Substitutions in a minibinder against a DUF695 domain-containing protein

An arginine flanked by leucines on a long helix marks the middle of the binding site on this DUF695 domain-containing protein from a Chloroflexota bacterium. Everything said here about structures and binding derives from computed models, not measurements.

Target sequence: MSTWFGISTEFTLKPDYDPAALTAAIAAYNDATTPTAARLVDAETLRVETEGEMGCDTPDRLRAGLADLVERFGDGQPVKVHVISEYDYEGRSYSYWLGPKAAVLVALAQELAWRQETLAAAYNQQIGLLVDTADDAFCATEGW

Starting binder, 68 residues: MTAEEKLVELLKQFLEDNKEALVFLKKNGPDFEDFGDFIYELFQFLKDIIEDRVDNEELRERYREIFR

This is the structural model for those sequences.
Amino acid sequence: MSTWFGISTEFTLKPDYDPAALTAAIAAYNDATTPTAARLVDAETLRVETEGEMGCDTPDRLRAGLADLVERFGDGQPVKVHVISEYDYEGRSYSYWLGPKAAVLVALAQELAWRQETLAAAYNQQIGLLVDTADDAFCATEGW
Amino acid sequence: MTAEEKLVELLKQFLEDNKEALVFLKKNGPDFEDFGDFIYELFQFLKDIIEDRVDNEELRERYREIFR
């Protein structure tokens, strides 16, 4: 069985990485997942980006291999990974974080603050829609 | 206080302060095309932290109440 799946991320490489080790790790990652998924943007930046029909096990290999690349070659900053999945009827985008635990926890706290602001806006919009619907009905009968 | 402990406290407060909004959006979210991905992403974000990144039973209990 196959599925439409994709990931997209970019992260800064640690300043003293072994170029031969990175070249080998990129090749191994692409061989185990999808062709050309990981590639250097420049000497300081690795991009992992792929999307398409994949075997059911490939999404797990993409994530596990990416976690290994970030651990081995990342600069210690948290790395946000954007995901597109059409595995079932819920074909949705979402994100996850990789990187050292303390850095990821800080990034999650910052994302929570952003999501709290967005939640308030979404809730207020939906309440407004319910009030408008109820107001139309009540105005016809109650004179709101 | 550690980063993990701070995040747990922020999440407890977040779930308490927004319980009504979260229950409402969970119940009505699939009917709102513009917010479907937002709601899914928010719940996956909360689930990832609460189940996999921190260890706090009270926080897991509050999350379960929203998703009953």

Two binder helices lie along the target helix that carries this arginine, Arg115, and the second also reaches a neighboring strand and loop. Each variant is made from, and compared with, the best design so far, called the template. Substitutions always refer to the binder.

L10K and A21I alter the first helix, where Leu10 grazes target Ala109 and Leu112 and Ala21 rests on target Tyr123. Predicted affinity increases, and both enter the template. Lys10 brushes Leu112 and Ile21 keeps the tyrosine contact, while binder Leu22 and Phe38 each lose some packing. Isoleucine may cover the ring better, but the two effects cannot be separated.

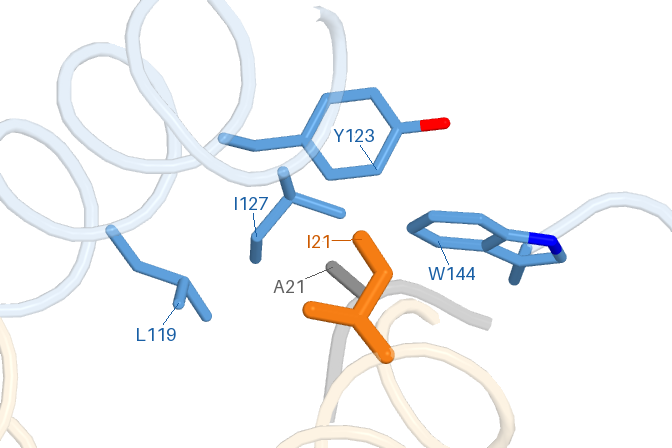
A21I beside target Leu119, Tyr123 and Ile127, with the old side chain gray, the new one orange and target residues blue. Throughout, dashed lines are the polar contacts of just the one model drawn; a bond that most other predictions lack is treated as absent in the text.

D52L replaces a second-helix aspartate that has no lasting contact with the target. The substitution is predicted to be beneficial and is retained. Leu52 only skims target Arg63, and binder Arg53 leaves target Leu108, so the contacts offer little explanation.

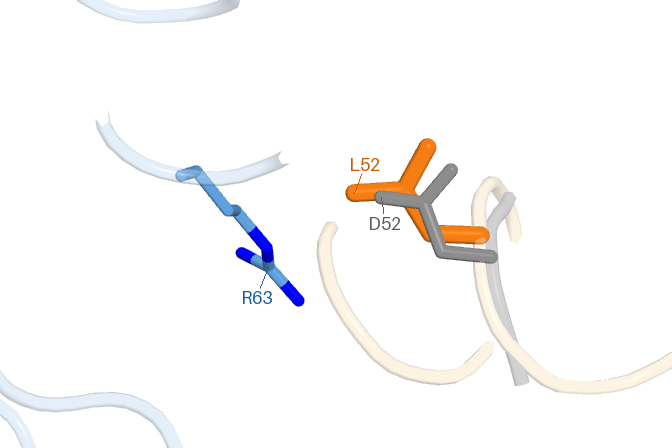
D52L near target Arg63.

L25I and F45T are combined next. Leu25 lightly touches target Leu119, while Phe45 lies against target Leu108, Glu111, Leu112 and Arg115. The pair is predicted to diminish binding sharply and is discarded. No reliable complex emerges; a small, polar threonine probably cannot fill the ring's place, although L25I may contribute.

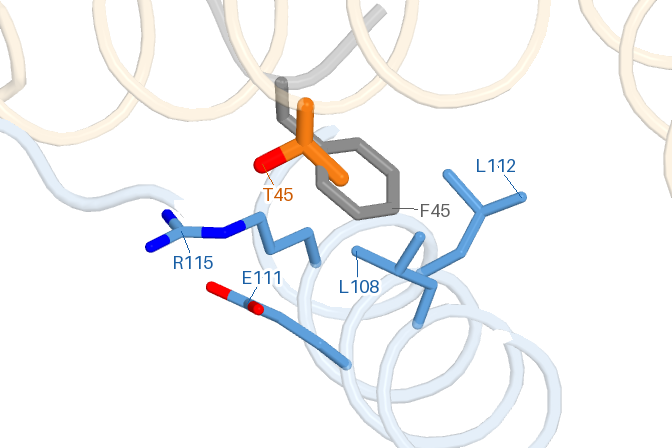
F45T with target Leu108, Glu111, Leu112 and Arg115.

D48H changes a second-helix aspartate that forms a salt bridge with target Arg63. Predicted affinity decreases greatly, and the template stands. The model finds no convincing placement for the binder, plausibly because a mostly uncharged histidine cannot replace the carboxylate.

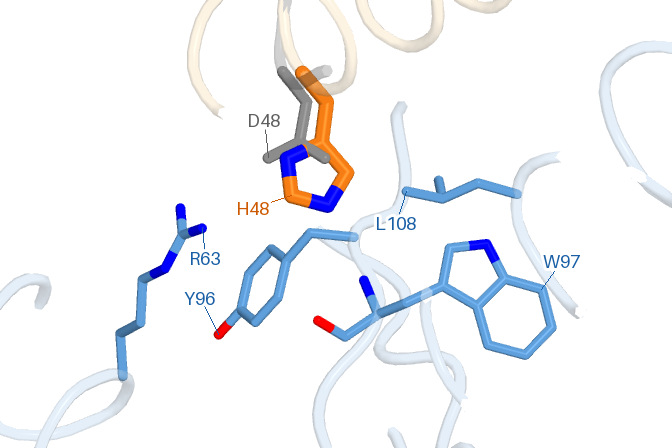
D48H with target Arg63, Tyr96 and Trp97.

L7A and L11F modify first-helix leucines that sit against target Leu108 and Ala109, and against target Leu112, respectively. Together they are predicted to be strongly deleterious and are dropped. The binding mode becomes uncertain. Alanine could leave a cavity and phenylalanine could crowd its neighbors; either or both may be responsible.

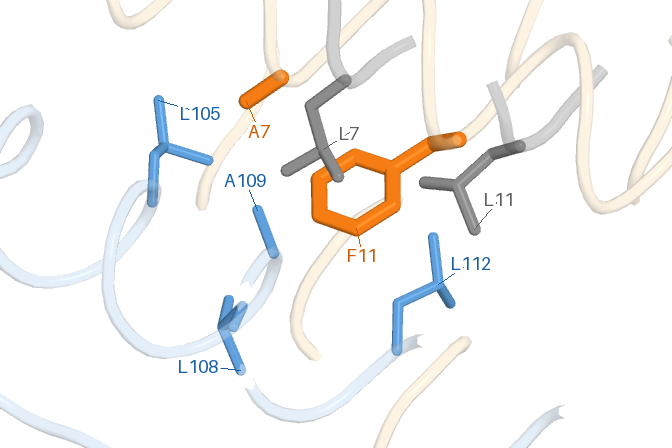
L7A and L11F facing target Leu105, Leu108, Ala109 and Leu112.

R53E reverses the charge of a second-helix arginine that hydrogen-bonds to the backbone of target Trp97 while lying close to the like-charged target Arg63. A large decrease in predicted affinity follows, so Arg53 stays. Glu53 rests on Leu108 without the backbone bond, and the salt bridge from binder Asp48 disappears. These polar contacts apparently outweigh any relief of charge repulsion.

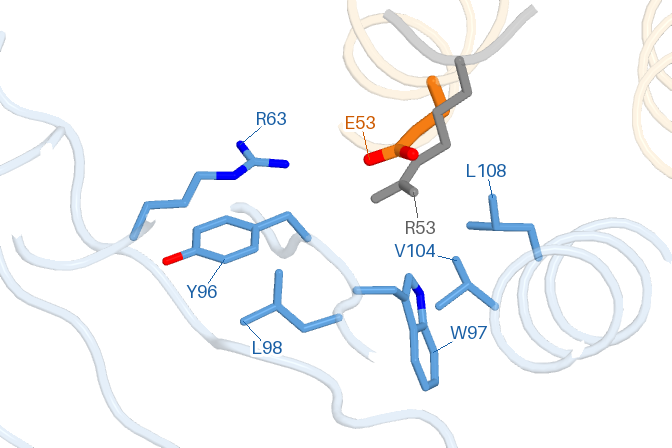
R53E with target Arg63, Trp97 and Leu108.

E4P and L52M are made together. Glu4, near the binder's N-terminus, pairs with target Lys101 and touches target Leu105, while Leu52 grazes target Arg63. The combination is predicted to diminish binding severely and is not kept. No trustworthy pose is obtained. Proline removes the charge and may disturb the helix, but a role for Met52 cannot be excluded.

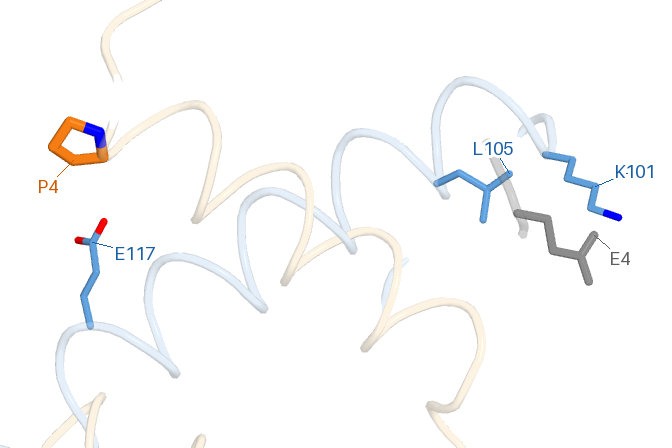
E4P near target Lys101 and Leu105, with the variant laid onto the template's pose.

R53K puts lysine in place of the arginine that bonds to the backbone of target Trp97. It is predicted to be deleterious, and the template is unchanged. Lys53 touches Leu108 and remains near Arg63 but lacks the hydrogen bond, suggesting that positive charge cannot substitute for the reach and geometry of a guanidinium group.

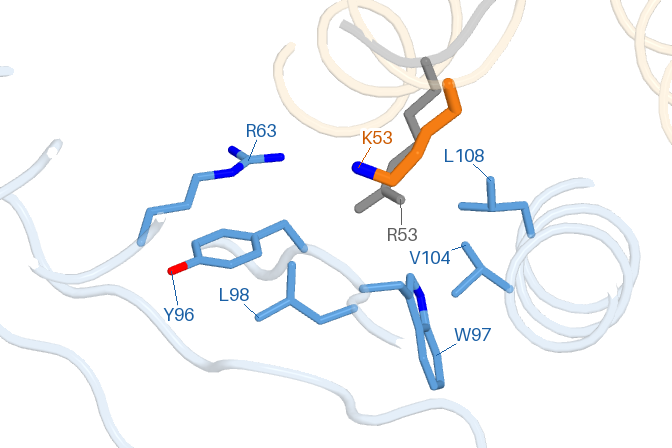
R53K with target Arg63, Trp97 and Leu108.

D48E lengthens the acidic partner of target Arg63 by a methylene group. Predicted affinity decreases, and aspartate is retained. The salt bridge survives, and binder Phe45 and Arg53 even gain contacts with target Trp97 and Leu108, respectively. The contacts do not explain the loss, though a more flexible side chain may cost more to immobilize.

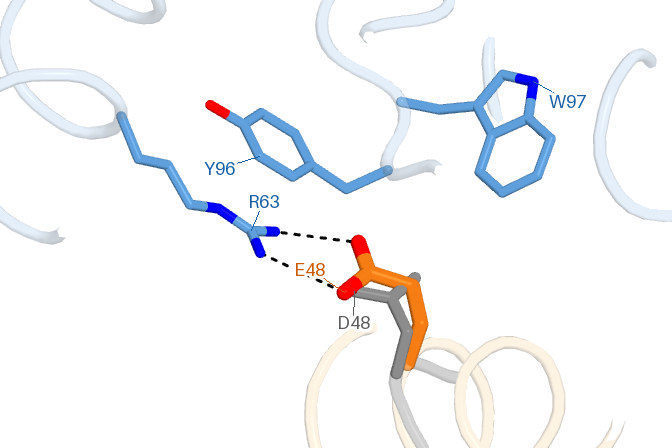
D48E with target Arg63, Tyr96 and Trp97.

R53M places an uncharged side chain at the position that meets target Trp97 and Arg63. This is predicted to be highly deleterious and is rejected. The complex cannot be modelled with confidence. Like glutamate and lysine, methionine presumably fails to reproduce arginine's backbone hydrogen bond.

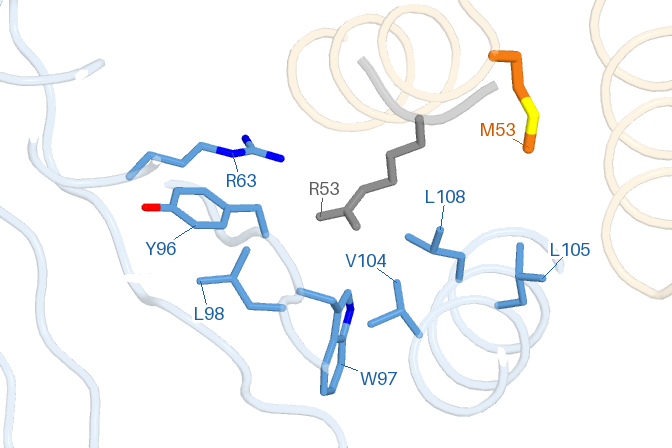
R53M near target Arg63, Trp97 and Leu108, with the variant laid onto the template's pose.

F14I and L25M both lie in the first helix. Phe14 spans target Leu112, Gln116 and Leu119, the last of which Leu25 also brushes. The variant is predicted to diminish binding and is set aside. Ile14 no longer reaches Leu119, and binder Leu7 leaves target Ala109. Met25 contacts Leu119, Ala122 and Tyr123, and binder Lys10 bonds to Gln116. These gains may not offset the missing ring, though neither substitution is tested alone.

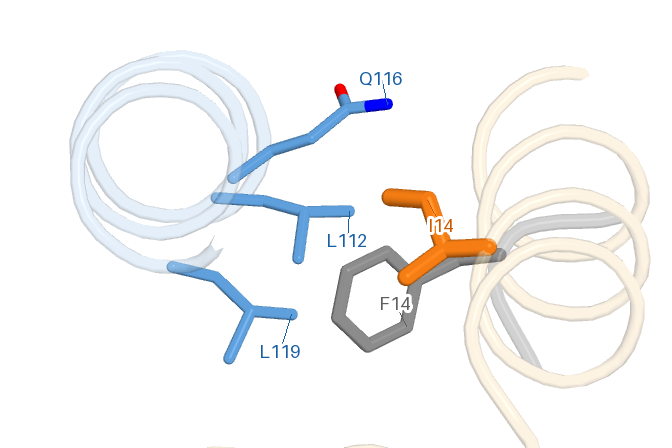
F14I with target Leu112, Gln116 and Leu119.

K10T shortens a lysine that makes only glancing contact with target Leu112. Predicted affinity decreases, leaving Lys10 in place. Thr10 actually makes firmer contact with Leu112, so the cause may lie elsewhere, perhaps in threonine's lower helix propensity.

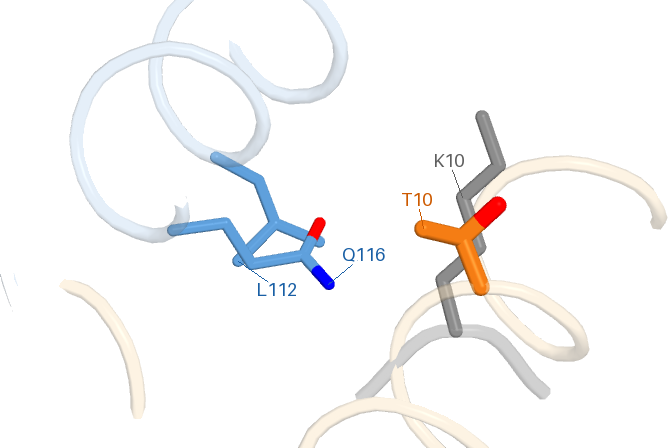
K10T beside target Leu112 and Gln116.

D37Q replaces a second-helix aspartate that just reaches target Arg92. It is predicted to boost binding substantially and joins the template. Gln37 hydrogen-bonds to both the backbone and side chain of target Ser93, and binder Tyr40 gains a bond to target Asp88. Binder Arg53 regains Leu108, while Phe24 and Phe32 lose some packing. The longer amide, able both to donate and to accept hydrogen bonds, probably suits this strand edge.

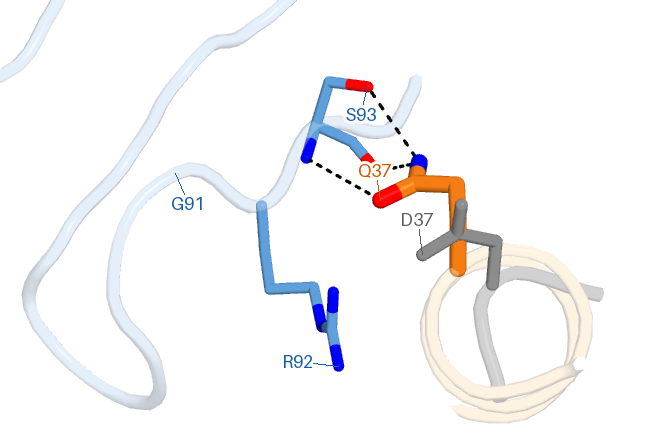
D37Q with target Gly91, Arg92 and Ser93.

D48H is now applied to the Gln37 template, in which Asp48 still pairs with target Arg63. The substitution is predicted to be strongly deleterious and is not adopted. Again no dependable pose results, suggesting that the Ser93 bonds cannot make up for the salt bridge.

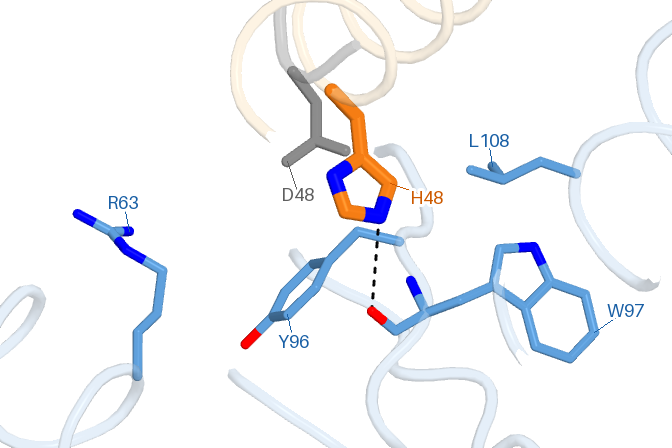
D48H in the Gln37 template, with target Arg63, Tyr96 and Trp97.

F24V and F45M each replace an aromatic ring. In this template Phe24 contacts target Val131, and Phe45 covers target Leu108, Glu111, Leu112 and Arg115. Predicted affinity decreases markedly, and both phenylalanines stay. Val24 makes no persistent contact and Met45 misses Leu108, although binder Phe38 gains Arg115. Reduced hydrophobic coverage at either site could account for the result.

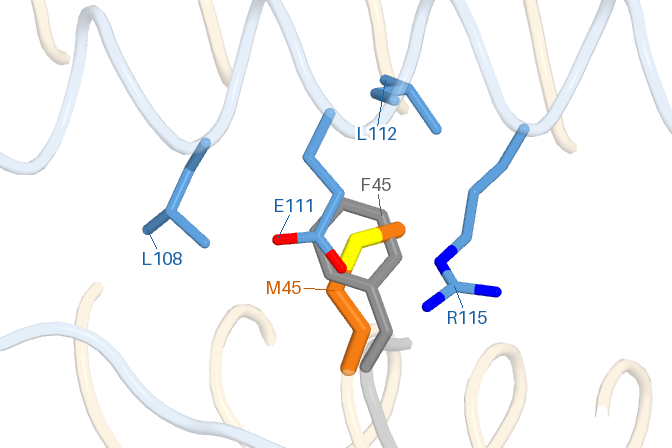
F45M with target Leu108, Glu111, Leu112 and Arg115.

F35I and F43K alter the second helix, where Phe35 leans on target Gln126 and Phe43 has no stable target partner. The pair is predicted to be beneficial and is carried forward. Ile35 contacts Gln125 and Gln126, and Lys43 forms a salt bridge with target Glu90. Binder Leu22 and Phe24 gain packing on the target helix, while contacts with target Tyr89, and between binder Arg53 and Leu108, lapse. Turning an unengaged hydrophobic residue into a charge partner plausibly helps, but the credit cannot be divided.

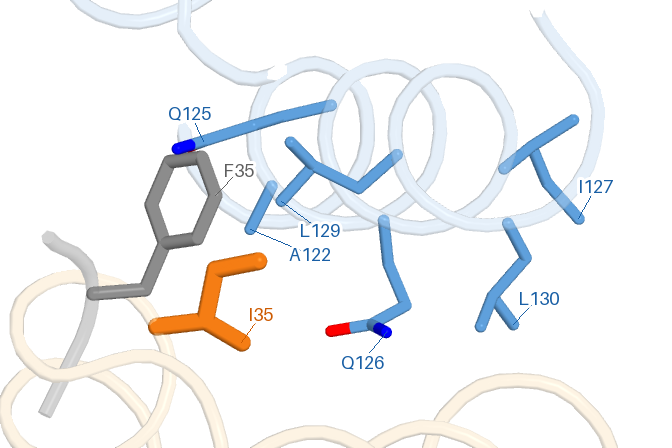
F35I with target Ala122, Gln125 and Gln126.

N28S shortens a first-helix asparagine that rests against target Gln126. The change is predicted to be neutral, and the template keeps Asn28. Ser28 preserves the contact, while binder Ile35 loses its contacts with Gln125 and Gln126, suggesting that this edge of the interface tolerates some rearrangement.

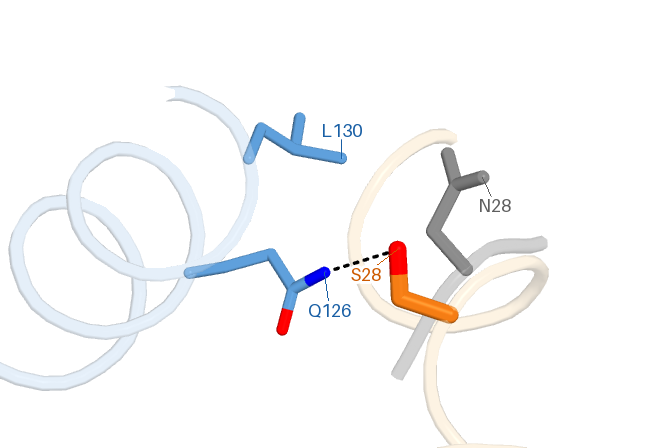
N28S near target Gln126 and Leu130.

L11S and D48H change the leucine facing target Leu112 and the aspartate paired with target Arg63. Together they are predicted to diminish binding greatly, and neither is kept. Ser11 scarcely reaches Leu112. His48 lies on Tyr96 and bonds to the Trp97 backbone, but the salt bridge is gone and binder Arg53 loses its own Trp97 bond. Binder Phe32 gains target Leu130. The result agrees with the earlier D48H variants, and thinner packing at position 11 may add to it.

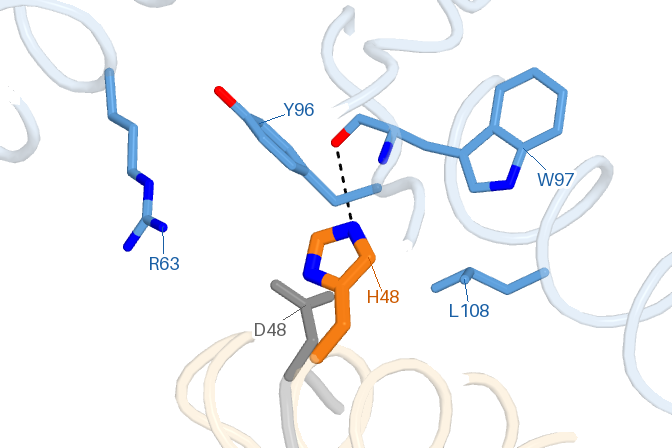
D48H in the L11S variant, with target Arg63, Tyr96 and Trp97.

The best design overall carries L10K, A21I, F35I, D37Q, F43K and D52L. Its interface is modelled with confidence, and its predicted binding is far better than that of the starting binder.

Final sequence: MTAEEKLVEKLKQFLEDNKEILVFLKKNGPDFEDIGQFIYELKQFLKDIIELRVDNEELRERYREIFR

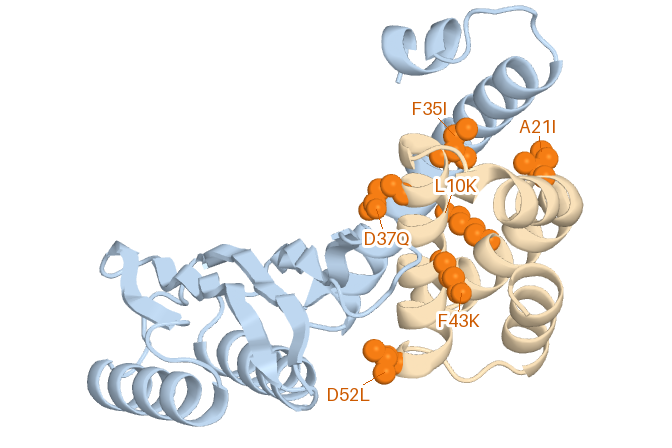
The whole final complex, with the target pale blue, the binder pale orange and side chains that differ from the start as orange spheres.

For this target, the predictions favor hydrophobic coverage of the long helix from Leu108 to Tyr123, supplied by binder Leu7, Leu11, Phe14, Ile21, Phe24, Phe38 and Phe45. Variants that shrink residues in this set fare poorly, although each also carries a second substitution. Evidence from single substitutions supports specific polar partners beside this surface: a short carboxylate at binder position 48 for target Arg63, arginine at 53 for the target Trp97 backbone, and glutamine at 37 for target Ser93. Binder Glu4, Glu41 and Lys43 complement target Lys101, Arg115 and Glu90, though their individual value is untested. The models prefer lysine to threonine at position 10 and leucine to aspartate at 52, and tolerate serine at 28. They argue against trimming the hydrophobic face or replacing Asp48 or Arg53, even with residues of the same charge.